Researcher: The target is a bacterial cupin, with this sequence: MKKITVKRLEDEELCKRGIFSWPIWEKEVSKFSWIYSEEEACYIVDGKATVTPLDGQHAISVSSGDYVVFPAGLECIWEIHEAIKKHFNFE

The starting design is a 64-residue helical minibinder: QSEEARRRRLRLIAQLQSAFQHTQVSTYKAYKRLGLRISPEVERAFNRMHDAVTDIADAIEAED

Co-folded model of the target and the binder:
Amino acid sequence: MKKITVKRLEDEELCKRGIFSWPIWEKEVSKFSWIYSEEEACYIVDGKATVTPLDGQHAISVSSGDYVVFPAGLECIWEIHEAIKKHFNFE
Amino acid sequence: QSEEARRRRLRLIAQLQSAFQHTQVSTYKAYKRLGLRISPEVERAFNRMHDAVTDIADAIEAED
């Protein structure tokens, strides 16, 4: 199964990838299920959340500064603990 | 019986979310392919759609 990856990228790499020009998604404290039909890359500007895959993999915590890639086919539960603002992209 | 109904509701939710994500992905890829820049108004509209999809999914899951 495809795995969620979480990284910290240097400022140089963030600029090189043009991440801050990607569209923005915001969501308040909440809990919801989601499915990724396509791979999504995102950069967390603000907030904190836990993403729990439904396939039995360990939950992943994400917070400000994290670069996260959600694989195509992932089904998960998002639990937002602090309002999220993220940039996202589909490649 | 009750578990079967739950499984059907989860399948419906997955189909809904997949349909929305396909729409969003196709639209954003079209912006890139055409050299167009997505406006803040379009961003906000997709955020509202995402919220609506989540609300629908919550309502479906809460049904008996």
């Amino acid at each position: 199964m495809k795995k969620i990856t979480v990284k910290r990228l240097e400022d140089e790499e963030l600029c090189k990838r043009g991440i801050f020009s990607w569209p923005i998604w915001e969501k308040e404290v909440s809990k919801f299920s989601w499915i990724y039909s396509e791979e999504e890359a995102c950069y967390i500007v603000d907030g904190k959340a836990t993403v729990t895959p439904l396939d039995g993999q360990h939950a992943i915590s994400v917070s400000s500064g994290d670069y996260v890639v959600f694989p195509a086919g992932l089904e998960c539960i998002w639990e937002i603990h602090e309002a999220i603002k993220k940039h996202f992209n589909f490649e | 019986q009750s578990e079967e109904a739950r499984r059907r509701r989860l399948r419906l939710i997955a189909q809904l979310q997949s349909a929305f994500q396909h729409t969003q992905v196709s639209t954003y890829k079209a912006y890139k392919r055409l050299g167009l820049r997505i406006s803040p108004e379009v961003e906000r509209a997709f955020n509202r759609m995402h919220d609506a999809v989540t609300d629908i999914a919550d309502a479906i899951e809460a049904e008996d």

Where does it sit?

Modeller: Its two helices lie against a mostly beta-strand surface, where the target's aromatic W25, F32, W34, F88 and F90 are bordered by charged residues. All structures and mutation effects here are computed predictions, not measurements. Mutated positions belong to the binder, and the residues they touch to the target.

Researcher: The first design has Q to T at position 21 and N to D at 47. The glutamine touches Y36 and hydrogen-bonds to S37; the asparagine rests on W25. Does this compromise recognition?

Modeller: No, predicted recognition is about the same, so the start remains the incumbent, the design to build on. T21 meets E38, and D47 keeps W25 while bonding to E26's backbone, perhaps offsetting the lost polar contacts.

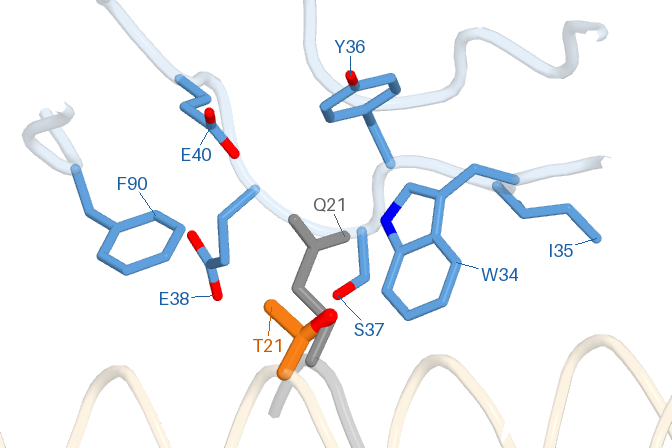
Q to T at position 21, old side chain gray and new orange, with target residues including Y36, S37 and E38 in blue. Dashes in these pictures mark polar contacts in a single prediction; the text counts only contacts that most of the models share.

Researcher: Take Q to R at position 17 and D to V at 51. Q17 contacts S33 and W34; D51 forms a salt bridge with K27. Stronger or weaker?

Modeller: Weaker, by prediction. The pose shifts, R17 keeps W34 but bonds to S33 only through its backbone, and V51 has no steady partner. Losing the salt bridge may contribute.

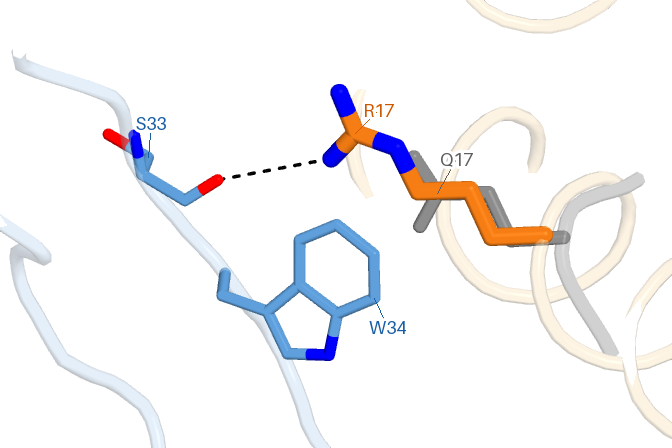
Q to R at position 17 near target S33 and W34, with the old binder overlaid on the new pose.

Researcher: Consider K to R at position 29 and D to N at 58. K29 pairs with E38; D58 has no lasting contact. Positive, negative or null for affinity?

Modeller: Most likely positive, as modelled, making this the incumbent. R29 keeps the salt bridge and adds a hydrogen bond to E91's backbone, while N58 grazes K31. Arginine's extra donors may explain the gain.

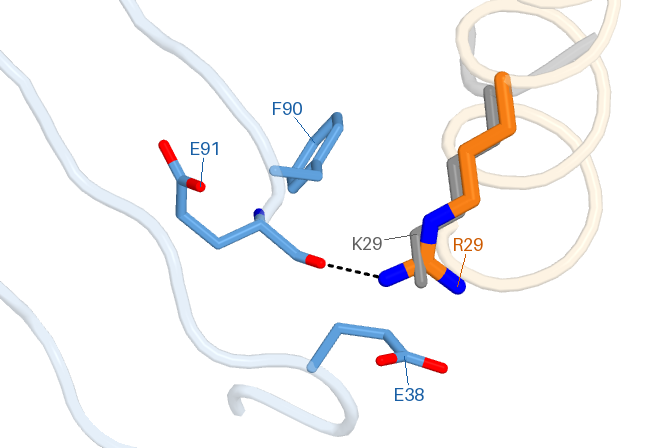
K to R at position 29, with target E38, F90 and E91.

Researcher: Next come Q to S at position 21, N to S at 47 and H to F at 50. Q21 contacts Y36 and S37, N47 touches W25, and H50 sits among W25, F32 and W34. True or false: this costs binding.

Modeller: True, predicted binding drops. In a shifted pose, serine 21 meets F90, F50 adds K27, and S47 leaves W25 and only brushes E26. No single mutation can be blamed.

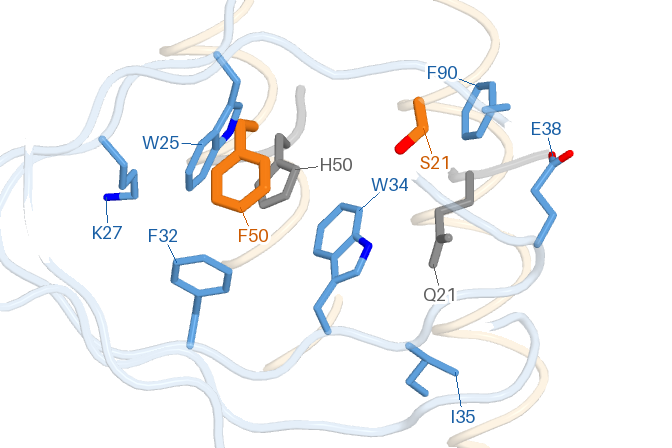
H to F at position 50 and Q to S at 21, with target W25, F32, W34 and F90.

Researcher: What about F to Y at position 20 and V to A at 25? F20 leans on W34, and V25 on E38 and F90. Is recognition compromised?

Modeller: Yes, in the prediction. Y20 keeps W34, while A25 keeps only F90. The smaller side chain may fill this pose less well, or the added hydroxyl may be unwelcome.

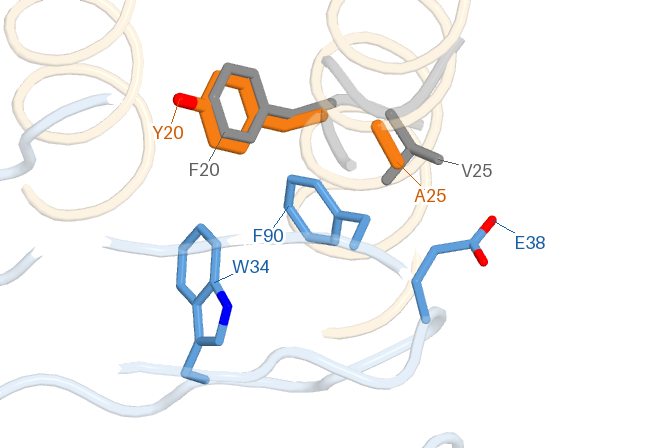
V to A at position 25 and F to Y at 20, with target W34, E38 and F90.

Researcher: Q to S at position 21 and H to F at 50 return, now with E to K at 43. E43 touches P23 and bonds to I24's backbone. Stronger or weaker than the incumbent?

Modeller: Predicted stronger, and all three carry forward. K43 forms a salt bridge with E26, serine 21 meets F90, and F50 nestles among W25, K27, F32 and W34. The pose shifts, bringing binder I13 and A14 onto I35. Since the shared pair lost alongside S47, the difference probably lies in gaining K43, keeping N47, or both.

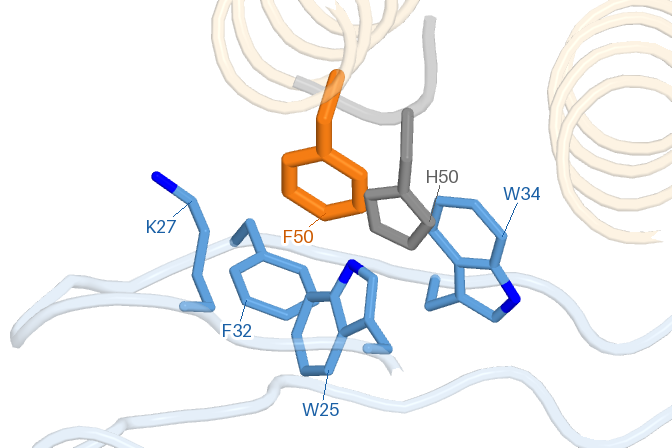
H to F at position 50, with target W25, K27, F32 and W34.

Researcher: Rate R to K at position 29, K to E at 43 and E to I at 61 for affinity. R29 now bonds to N89, K43 pairs with E26, and E61 lies near the like-charged E75.

Modeller: Most likely strongly negative, as computed. K29 pairs with E38 and E91, and E43 touches P23, but I61 has no steady partner and binder I13 and A14 leave I35. Reversing the charge at 43 plausibly undoes the pose.

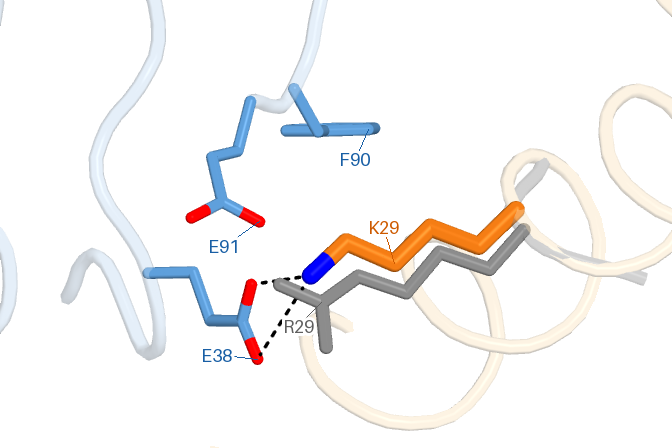
R to K at position 29 near target E38 and E91, with the old binder overlaid on the new pose.

Researcher: Now L to D at position 10 and K to M at 32. L10 rests against I35; K32 bonds to the backbone of target S21. True or false: binding suffers.

Modeller: True, with a large predicted loss. M32 touches that serine without the bond, and binder K43 loses E26. D10 puts a charge against hydrophobic I35 and near acidic E75, probably a poor match for both.

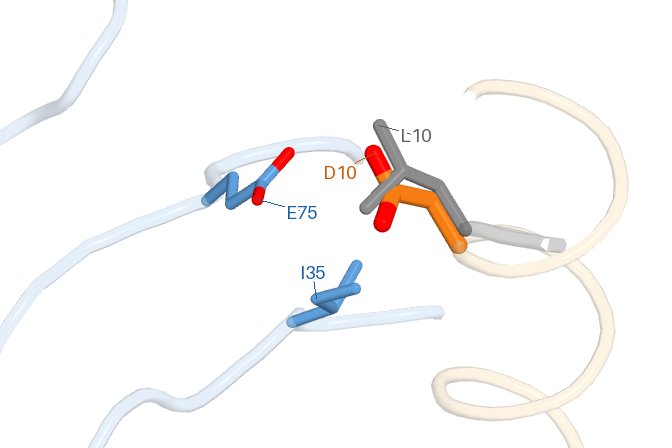
L to D at position 10, with target I35 and E75.

Researcher: Take A to Q at position 14, Y to F at 28 and F to E at 50. A14 contacts I35 and S37, Y28 touches W22 and P23, and F50 occupies the aromatic cluster around W25. Does recognition suffer?

Modeller: Yes, severely in the prediction, and no reliable pose emerges. Crowding at 14 or a charge among aromatic rings could be responsible.

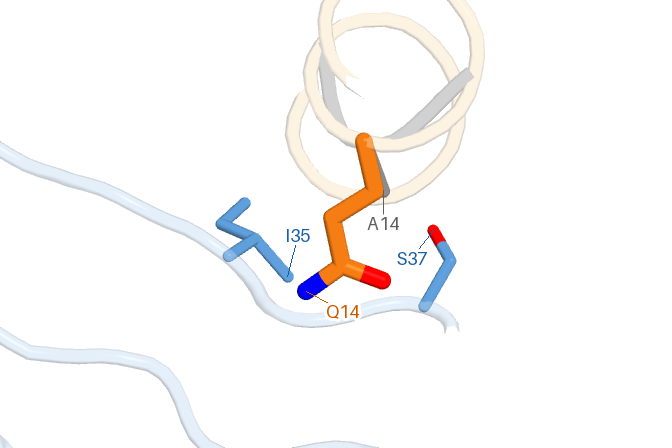
A to Q at position 14 near target I35 and S37, with the variant overlaid on the earlier pose.

Researcher: Next are Q to H at position 24 and V to A at 25. Q24 skims W25; V25 contacts P23, F88 and F90. A stronger or weaker binder?

Modeller: Stronger as modelled, and the new incumbent. H24 lies against W25 and F88 and bonds to I24's backbone, while A25 keeps F88 and F90. Alanine featured in an earlier loss, so the histidine or the changed pose may be what accommodates it.

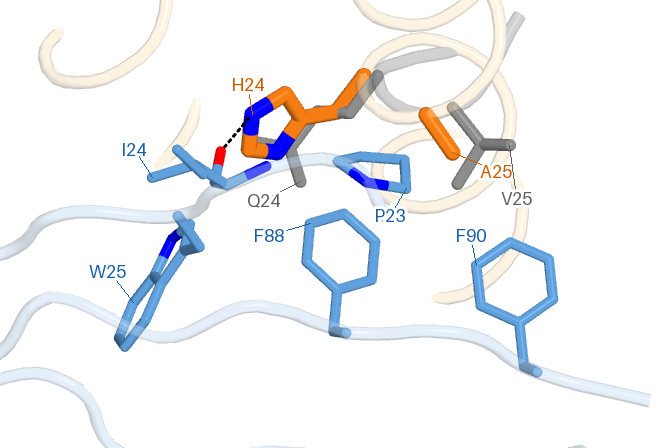
V to A at position 25 and Q to H at 24, with target I24, W25, F88 and F90.

Researcher: Rate F to Y at position 20 with T to V at 54. The old residues only graze W34 and F32, respectively.

Modeller: Most likely null for predicted affinity, so the incumbent stays. Y20 remains marginal. V54 sits more fully against F32, perhaps offset by binder Q17 losing its bond to S33's backbone.

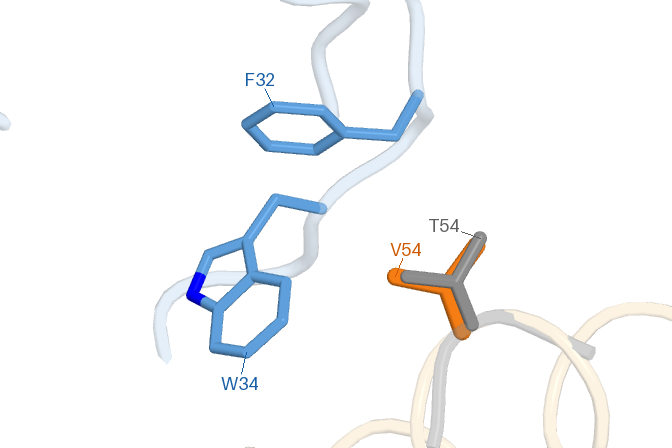
T to V at position 54, with target F32 and W34.

Researcher: Consider Y to F at position 28 and F to Y at 50. Y28 covers P23 and I24; F50 touches W25, K27, F32 and W34. True or false: binding is lost.

Modeller: True, predicted binding falls sharply. F28 keeps its contacts, but Y50 loses K27 and F32. The cluster may not accept a hydroxyl, though removing one at 28 could also matter.

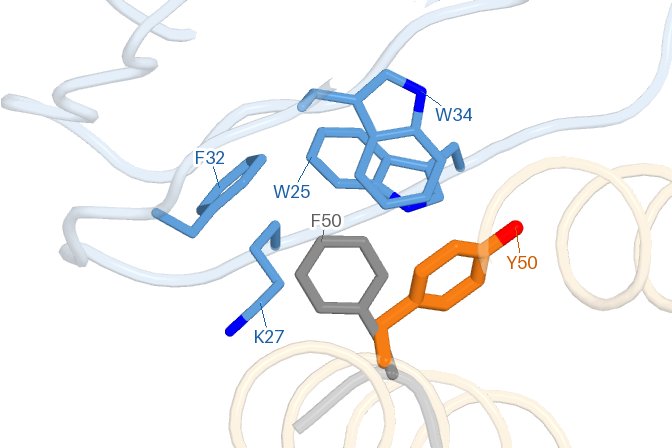
F to Y at position 50, with target W25, K27, F32 and W34.

Researcher: Do N to S at position 47 and D to E at 55 compromise recognition? N47 brushes E26 and E28; D55 has no steady partner.

Modeller: No, modelled recognition is essentially unaffected, and the incumbent stands. Neither new residue holds a contact, suggesting both are peripheral in this pose.

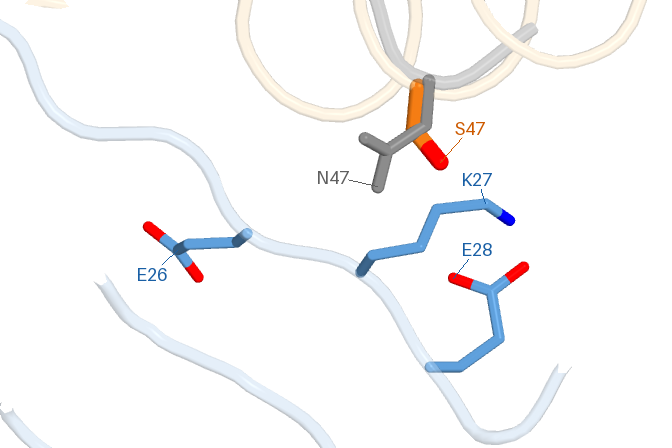
N to S at position 47, with target E26, K27 and E28.

Researcher: Now F to K at position 20 and R to M at 29. F20 skims W34, and R29 rests on P23. Stronger or weaker?

Modeller: Much weaker, by prediction. K20 lies against W34 and M29 keeps P23, so the contacts don't explain the drop.

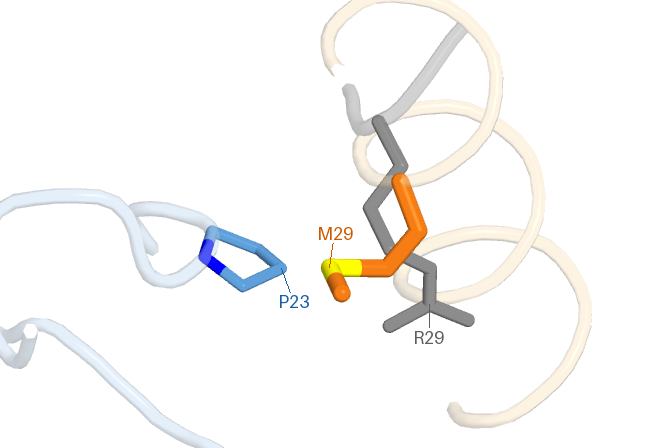
R to M at position 29, with target P23.

Researcher: Rate I to L at position 13 with K to E at 32. The old residues touch target I35 and S21, respectively.

Modeller: Most likely very negative for computed affinity. L13 keeps I35, while E32 hardly reaches the serine. Added negative charge may suit this acidic target poorly, but that mutation isn't isolated.

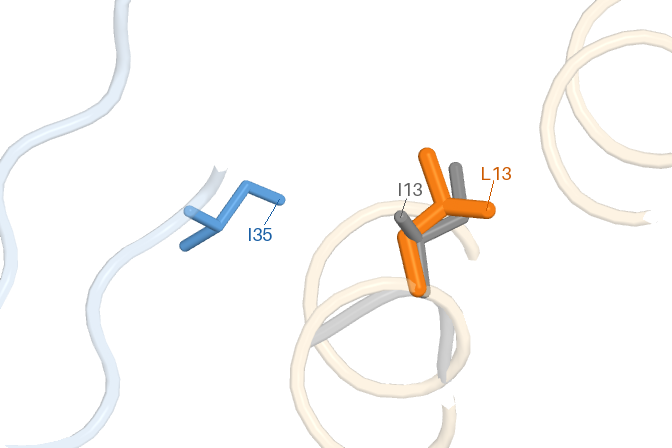
I to L at position 13, with target I35.

Researcher: Take I to V at position 13, A to G at 14 and F to A at 50. The first two residues touch I35, A14 also bonds to S37, and F50 fills the aromatic cluster. True or false: this costs binding.

Modeller: True, a large loss is expected. V13 keeps I35, but G14 and A50 make only glancing contacts, and binder K43 loses E26. Smaller residues probably leave too little hydrophobic contact.

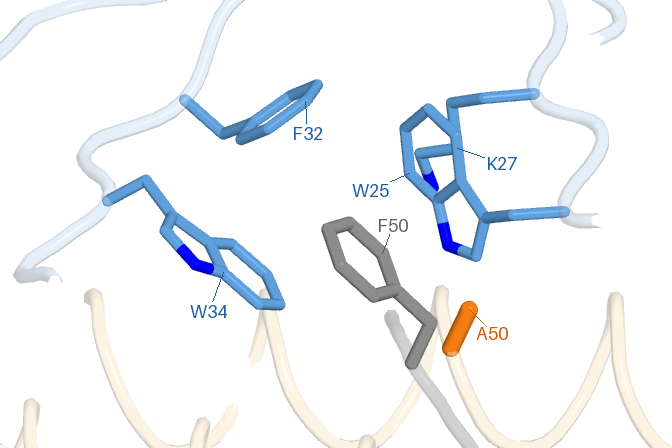
F to A at position 50, with target W25, K27, F32 and W34.

Researcher: What of A to L at position 14 and F to W at 50, starting from those same contacts? Is recognition compromised?

Modeller: Yes, badly as modelled. There is no dependable pose to inspect, but either side chain may be too bulky.

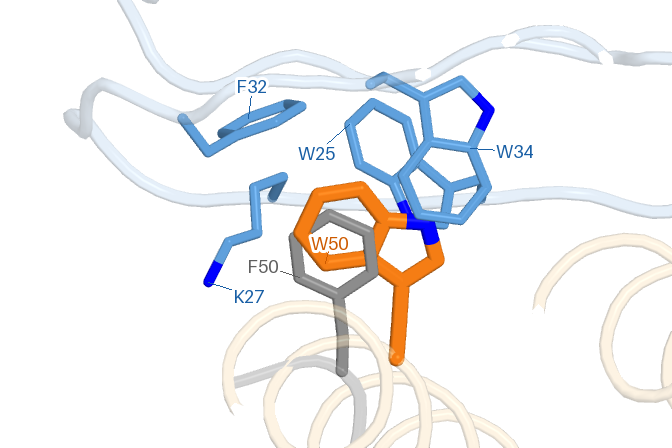
F to W at position 50, with target W25, K27, F32 and W34.

Researcher: Next, A to S at position 25 and D to T at 51. A25 touches F88 and F90; D51 pairs with K27. Stronger or weaker?

Modeller: Predicted far weaker, with no trustworthy placement. A hydroxyl facing aromatic rings and a missing charge partner for K27 are both plausible causes.

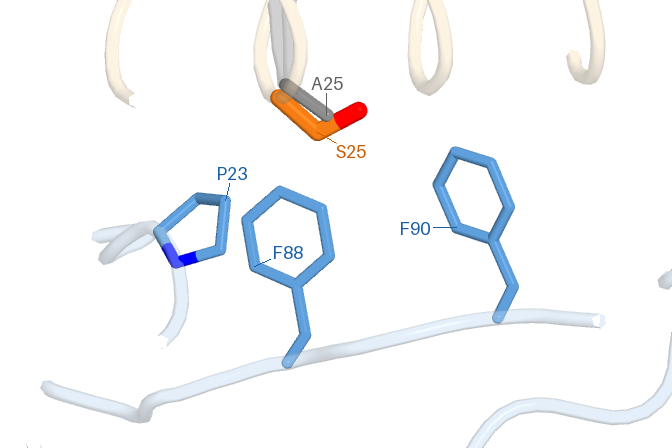
A to S at position 25 near target P23, F88 and F90, with the variant overlaid on the earlier pose.

Researcher: Rate A to R at position 14, Y to H at 28 and K to L at 43. A14 contacts I35 and S37, Y28 covers P23 and I24, and K43 pairs with E26.

Modeller: Most likely heavily negative for predicted affinity. In a shifted pose, R14 pairs with E75, H28 touches P23, F88 and F90, and L43 meets P23. These apparently cannot replace the E26 bridge and binder I13's contact with I35.

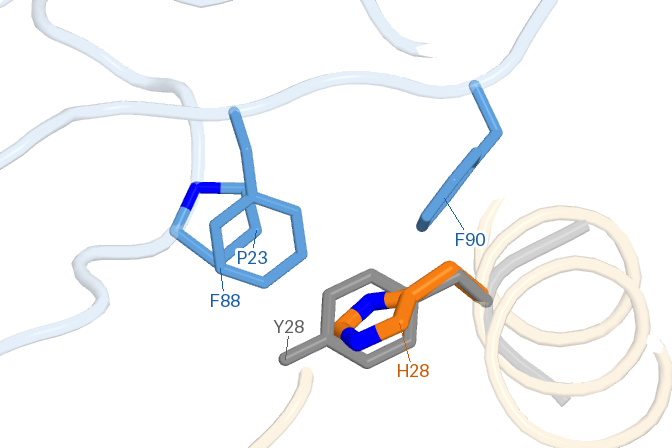
Y to H at position 28 near target P23, F88 and F90, with the old binder overlaid on the new pose.

Researcher: Which design is best overall?

Modeller: The incumbent, carrying binder S21, H24, A25, R29, K43, F50 and N58, is predicted to bind far better than the start: QSEEARRRRLRLIAQLQSAFSHTHASTYRAYKRLGLRISPEVKRAFNRMFDAVTDIANAIEAED

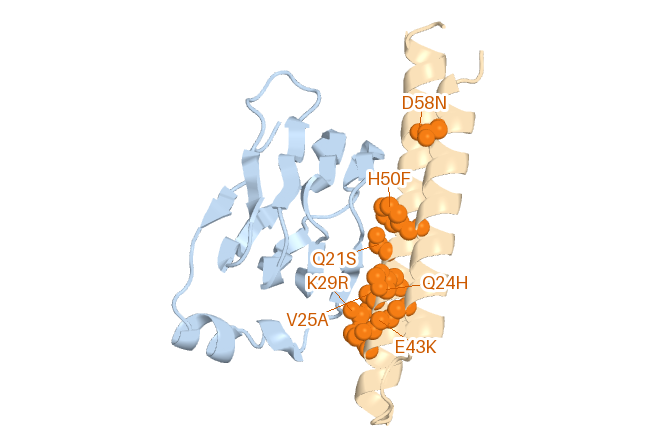
The final complex, target pale blue and binder pale orange, with side chains that differ from the start as orange spheres.

Researcher: What does this target want from a binder?

Modeller: On the first helix, the predictions favor hydrophobic L10 and I13 and a small A14 against I35, with Q17 bonding to the backbone of S33 and I35. They favor small residues at 21 and 25 over F90, histidine at 24 against W25 and F88, and Y28 over P23. On the second helix, they favor phenylalanine at 50 in the aromatic cluster, with K43 and D51 pairing with E26 and K27.

Because mutations came in groups, these preferences are inferences. The predictions argue against acids at 10, 32 or 43, glycine or bulky residues at 14, removing the charge at 51, and making the phenylalanine at 50 much smaller, larger or more polar.